The target is a DUF2795 domain-containing protein from Halosimplex: MELELAELGEYLEQFDYPTERDELAAACGGVELRLAEGERNLGDLLAGAHTDRFDSADDAYTAVQNDLPREAVGEPYQSEGEGD

The starting nanobody, numbered sequentially along its chain: QVQLQESGGGLVQAGGSLRLSCAASGSSSPIFDAGWYRQAPGKQRELVAAILNKGGTLYANSVKGRFTISRDNAANTVYLQMNSLKPEDTAVYYCNVGFLGSTGYFYDYWGQGTQVTVSS

Folding the sequences together gives this model.
Amino acid sequence: MELELAELGEYLEQFDYPTERDELAAACGGVELRLAEGERNLGDLLAGAHTDRFDSADDAYTAVQNDLPREAVGEPYQSEGEGD
Amino acid sequence: QVQLQESGGGLVQAGGSLRLSCAASGSSSPIFDAGWYRQAPGKQRELVAAILNKGGTLYANSVKGRFTISRDNAANTVYLQMNSLKPEDTAVYYCNVGFLGSTGYFYDYWGQGTQVTVSS
Repeated sequence: MELELAELGEYLEQFDYPTERDELAAACGGVELRLAEGERNLGDLLAGAHTDRFDSADDAYTAVQNDLPREAVGEPYQSEGEGD
Repeated sequence: QVQLQESGGGLVQAGGSLRLSCAASGSSSPIFDAGWYRQAPGKQRELVAAILNKGGTLYANSVKGRFTISRDNAANTVYLQMNSLKPEDTAVYYCNVGFLGSTGYFYDYWGQGTQVTVSS
């Protein structure tokens, strides 16, 4: 399924909560989010979350949003640009 | 092995209606979610409508109020009712049907596509 970010909230409501991070990530492995720079896999974004479970669709949505600014910039961690 | 059979496309005059069907066979699991996508020449494929596990629906802004997605779980079939068709709705329409296995892994299948052509 291919979604815009605005559609993500309704999509996440279809799962049962609470859920483990890795379980939701596996269930979302077929979902691509359309972003300004291209598409990102929703399962991958969820697997990268800092928490190990989500208590609601809003928790999962927030975790995805928190990861998007870094990926929208298109840079890995800043140390690549600084060199060591 | 799941197979999808799409039907209901064709040529229609602007303002007319079509109903697309996508029947899934060969699955031991019920449909989890489904969507209809379209691709016009020279454009990227876009989501037109989706129907979700708990009955929620998503629609592209360009089709809201004109298109309705539905499903019949007993027939393992997803429908797209398209009313008030416009020439800009001309595209190949694809169904996508998703399944969530007992192990928690999601997998999906795509239809072969059906042409919808709306003449002015």

All structures and binding changes described here are computational predictions, not experimental observations.

Problem: What does L58I+G104P, in the binder's CDR2 and CDR3 loops, do?

Solution: It is predicted to be neutral, so the starting design remains the reference, the best design so far. L58 lies against target E7 and E10, whereas the similarly hydrophobic isoleucine reaches only E7. Proline gives up contacts that were already faint.

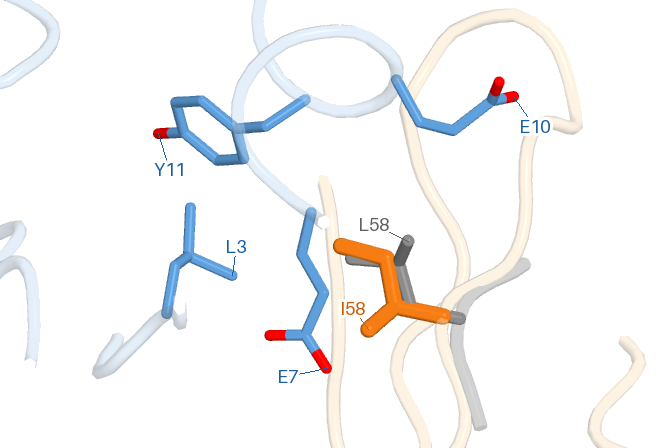
L58I near target L3, E7, E10 and Y11, with the old side chain gray, the new one orange and target residues blue. In every panel, a dashed line is a polar contact in that particular model; the description keeps to bonds found in a majority of the models.

Problem: How does F32Q+L52K, in CDR1 and CDR2, fare?

Solution: The predicted effect is strongly negative. In the reference, F32 covers target Q14 and F15, and L52 meets target M1, E10, Y11 and Q14. Polar replacements may spoil this packing, but the candidate cannot be placed reliably.

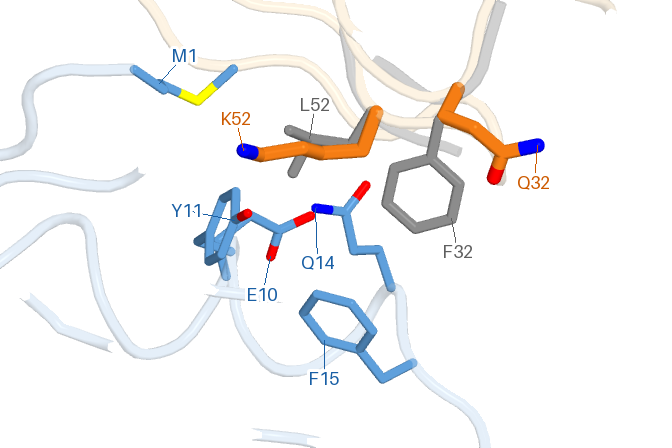
F32Q+L52K overlaid on the reference pose, with target M1, E10, Y11, Q14 and F15.

Problem: What about D33W+L100V, in CDR1 and CDR3?

Solution: This is predicted to be highly deleterious, with no dependable binding geometry. D33 touches target M1 and hydrogen-bonds to target Q14, a spot where tryptophan may be too bulky. Shortening L100, which rests on target A27, could also contribute.

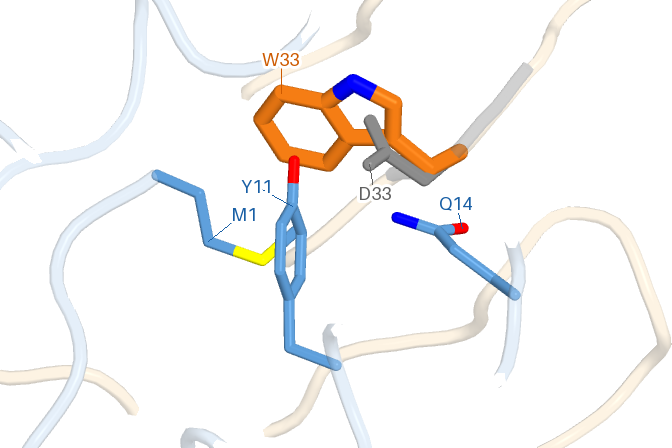
D33W overlaid on the reference pose, with target M1, Y11 and Q14.

Problem: What follows from D108R, a charge reversal in CDR3?

Solution: The predicted effect is positive, and this candidate becomes the reference. Aspartate only grazes target M1, while the longer arginine lies against it and hydrogen-bonds to target Y11. Binder D33 also settles against target Q14. These gains apparently outweigh the packing lost at binder A50, L52 and L100.

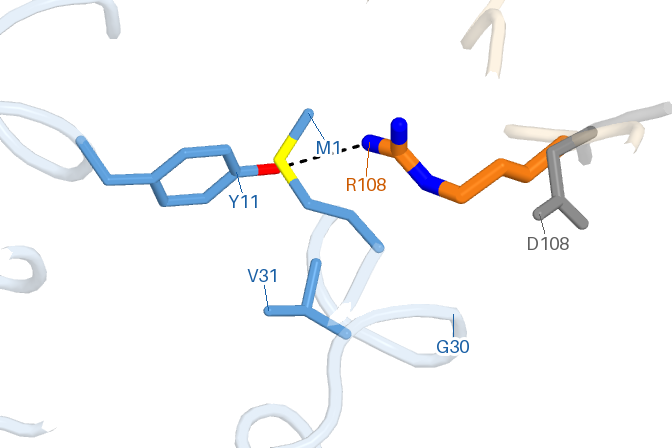
D108R with target M1, Y11, G30 and V31.

Problem: How does L52F+N53I+Y105R, spanning CDR2 and CDR3, compare?

Solution: It is predicted to be deleterious and is dropped. F52 keeps leucine's partners, and neither residue at 105 engages the target steadily. I53 loses asparagine's hydrogen bonds to target Q14, a plausible cause, although binder D33 and R108 also lose their bonds to target Y11.

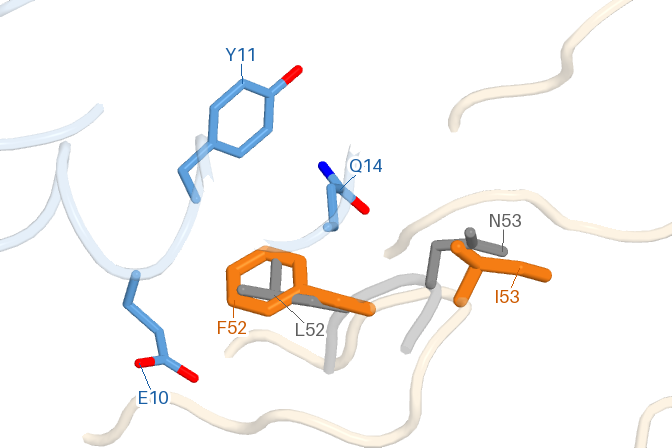
L52F+N53I with target E10, Y11 and Q14.

Problem: What happens with L52F+F106R+R108D, in the same two loops?

Solution: The combination is predicted to be beneficial and becomes the reference. Where F106 meets only target A27, R106 stretches along target A27, C28, G29 and V31 and hydrogen-bonds to the backbones of A26 and G29. The restored D108 bonds to the backbone of target M1, and F52 retains target Y11 and Q14, though binder D33 loses its bonds to both. Arginine's reach seems to suit this exposed backbone, but no mutation is tested alone.

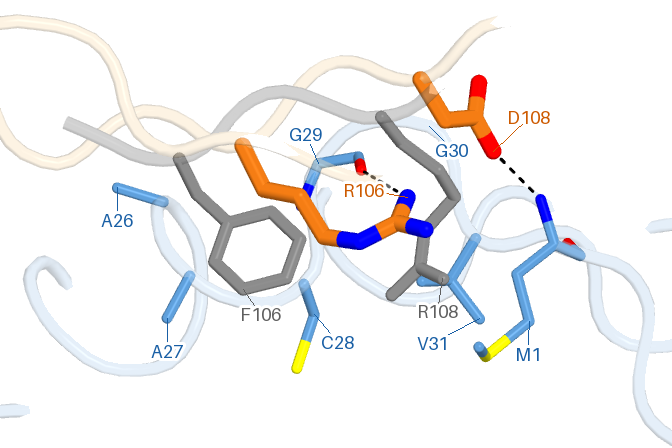
F106R+R108D with target M1 and A26 through V31.

Problem: What is the effect of T57S+G104A, in CDR2 and CDR3?

Solution: The predicted effect is negative, so the reference stands. Like threonine, S57 merely brushes target E10, and A104 even adds a backbone hydrogen bond to target A27. The contacts do not explain the decline.

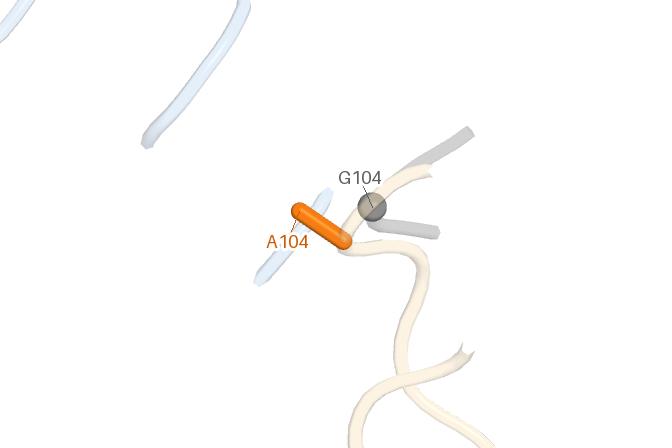
G104A, with no target residue near enough to draw.

Problem: How does CDR2 respond to F52Q+L58K?

Solution: The pair is predicted to be strongly deleterious and yields no trustworthy complex. Lysine might seem a match for target E7 and E10, but the reference meets them with leucine and sets F52 against target Y11 and Q14. Removing both hydrophobic side chains probably costs more than charge attraction can repay.

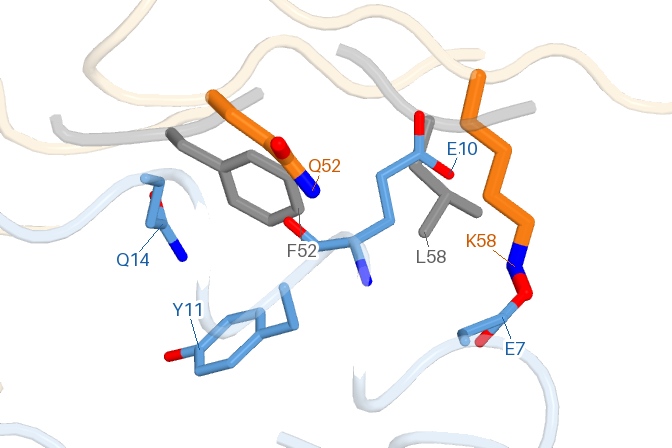
F52Q+L58K overlaid on the reference pose, with target E7, E10, Y11 and Q14.

Problem: What does Y105S+Y107S+D108G do in CDR3?

Solution: Its predicted effect is sharply negative. Y105 leans on target A26 and G29, whereas serine scarcely reaches A26. Glycine loses the D108 hydrogen bond to target M1, and position 107 stays marginal. Smaller residues may both shrink the interface and loosen the loop.

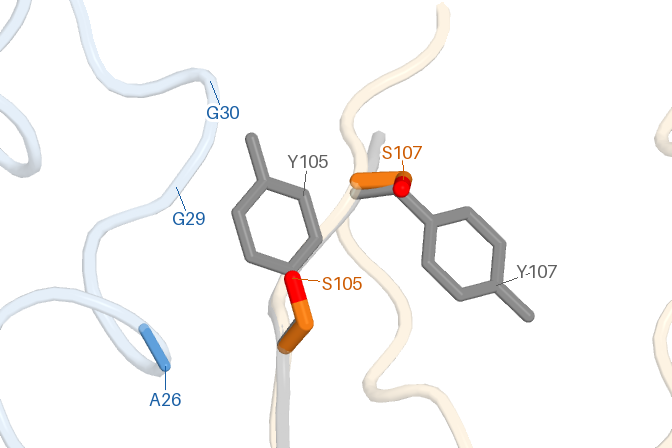
Y105S+Y107S with target A26, G29 and G30.

Problem: What comes of G56K, which adds a charge to CDR2?

Solution: It is predicted to be neutral and is not kept. Glycine has no stable partner, while lysine forms a salt bridge with target E13. Such pairs often yield little, perhaps here too, because both charges are already well served by water.

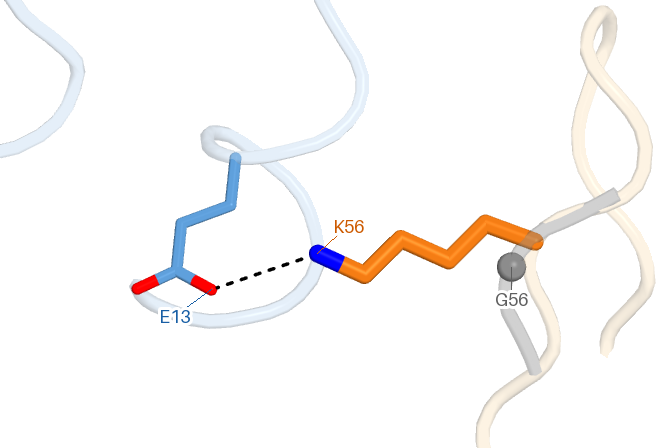
G56K with target E13.

Problem: Where does D33N+L58F, in CDR1 and CDR2, lead?

Solution: The predicted effect is large and negative. Residue 33 trades target M1 for Q14, and F58 keeps target E7 but loses E10. In CDR3, N96 and R106 lose hydrogen bonds to the backbones of target M1 and A26, respectively, suggesting that the whole binder shifts.

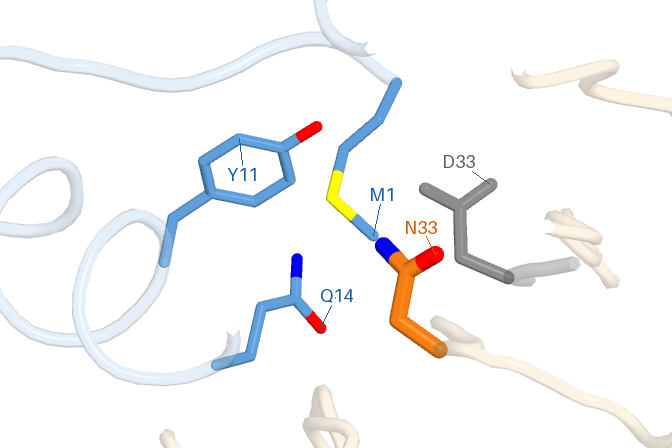
D33N with target M1, Y11 and Q14.

Problem: How does Y107F, in CDR3, fare?

Solution: The predicted effect is neutral, and tyrosine stays. Either ring only skims target G29, so the hydroxyl appears to contribute little.

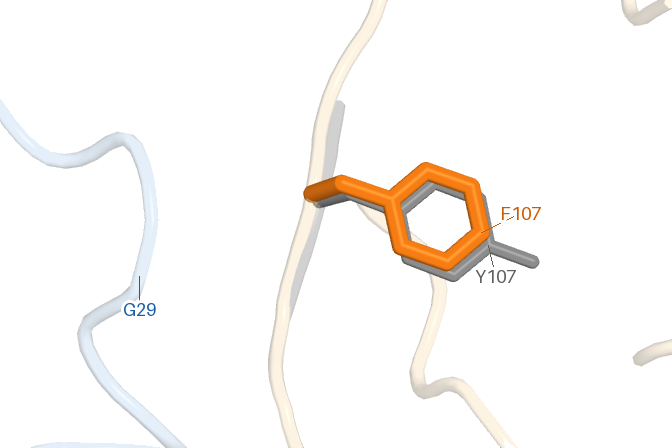
Y107F with target G29.

Problem: What about D33E+F52V+Y105D, one mutation in each CDR?

Solution: This candidate is predicted to be severely deleterious, and its placement is uncertain. It lengthens the side chain facing target M1, removes the ring against target Y11 and Q14, and replaces the tyrosine beside target A26 and G29. Lost aromatic packing and added negative charge near an acidic target are both possible causes.

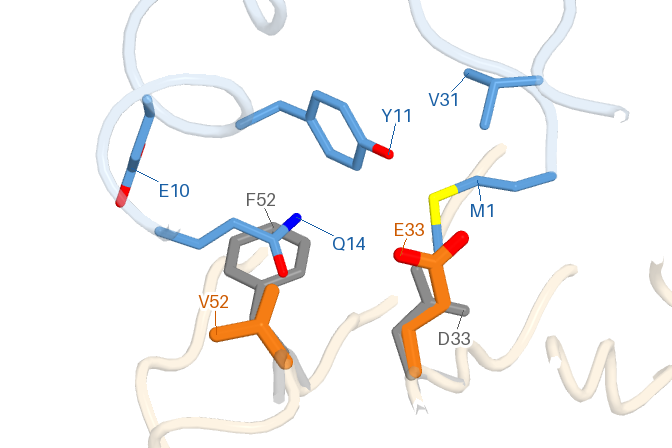
D33E+F52V overlaid on the reference pose, with target M1, E10, Y11, Q14 and V31.

Problem: How does CDR3 respond to N96L+G104S?

Solution: The predicted effect is strongly negative. N96 touches target M1 and hydrogen-bonds to its backbone. Leucine's side chain cannot make that bond and has no lasting contact, while S104 remains peripheral. Framework Y37 and R45 also lose contacts with target E2 and R34, and renewed contacts at target Q14 apparently do not compensate.

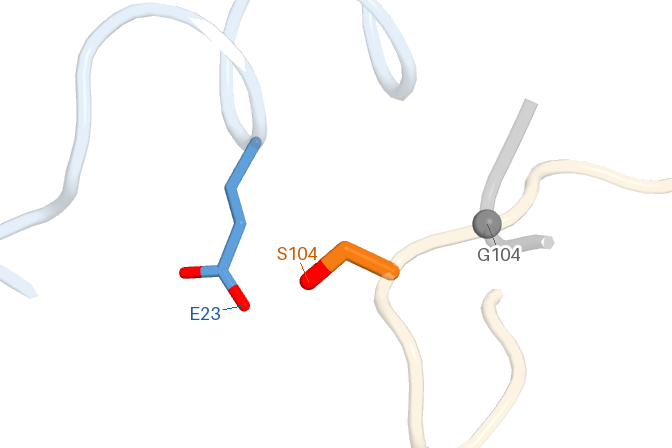
G104S with target E23.

Problem: What does L58N do in CDR2?

Solution: It is predicted to be deleterious. Asparagine hydrogen-bonds to target E10 but gives up leucine's packing against E7 and E10. This single mutation suggests that covering the glutamates' nonpolar stems is worth more than one polar bond.

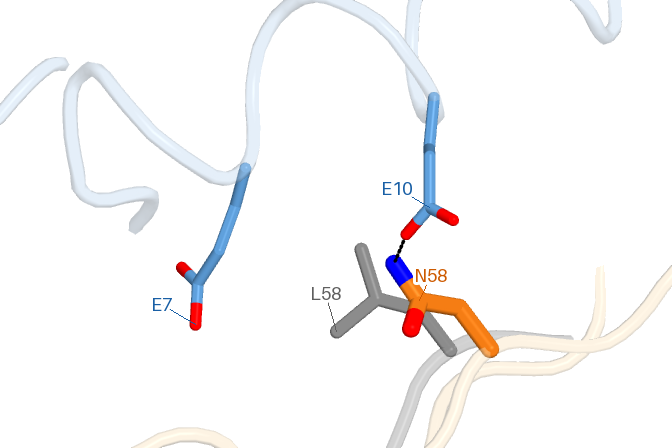
L58N with target E7 and E10.

Problem: What happens with L58M+Y105R, in CDR2 and CDR3?

Solution: The predicted effect is positive, making this the reference. Flexible methionine keeps target E7 and E10 and also reaches Y11. Binder K54 and W110 gain packing against target D16 and M1, respectively. R105 loses most of tyrosine's contact with target A26 and G29, though its charge may suit the acidic target. The two contributions cannot be separated.

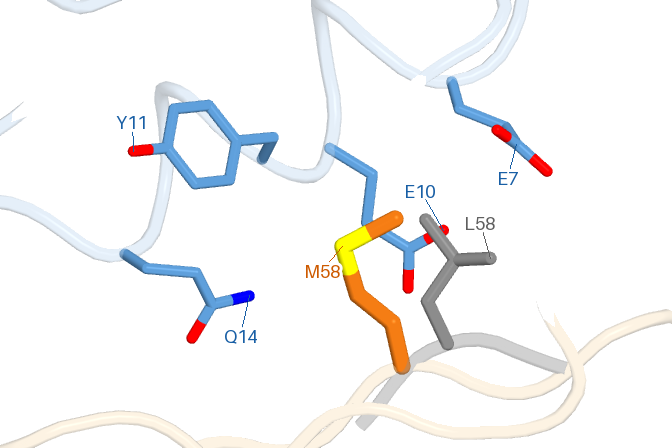
L58M with target E7, E10, Y11 and Q14.

The best design overall carries L52F+L58M+Y105R+F106R, has a confidently modelled interface and is predicted to be far better than the start: QVQLQESGGGLVQAGGSLRLSCAASGSSSPIFDAGWYRQAPGKQRELVAAIFNKGGTMYANSVKGRFTISRDNAANTVYLQMNSLKPEDTAVYYCNVGFLGSTGRRYDYWGQGTQVTVSS

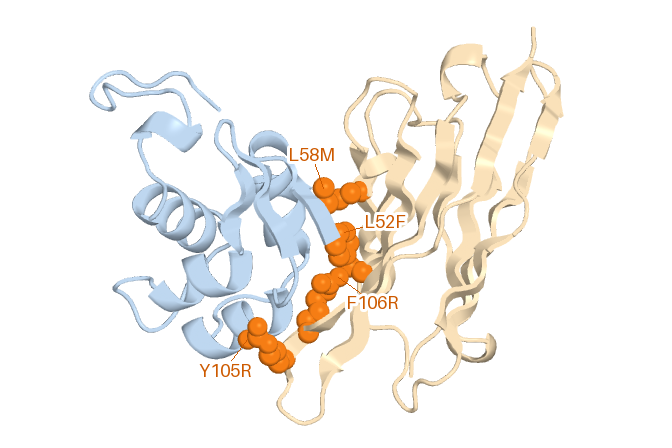
The final complex, with the target pale blue, the binder pale orange and side chains that differ from the start as orange spheres.

The predictions favor a binder that surrounds the target's N-terminus. Binder N96 and D108 hydrogen-bond to the backbone of target M1, binder D33, Y37 and W110 enclose that residue, and binder R45 pairs with target E2. Against the target helix bearing E7, E10, Y11 and Q14, they favor hydrophobic side chains: phenylalanine or leucine at 52, and methionine or leucine at 58. Nearby, binder K54 pairs with target D16. Along target A26 to V31, the favored designs place a long hydrogen-bond donor, arginine, at 106.

The changes to avoid are polar residues at 52 or 58, replacements for D33 or N96, and wholesale trimming of CDR3 side chains, although most of this evidence comes from combined mutations. An extra salt bridge from position 56 or removal of the hydroxyl at 107 is predicted to make little difference.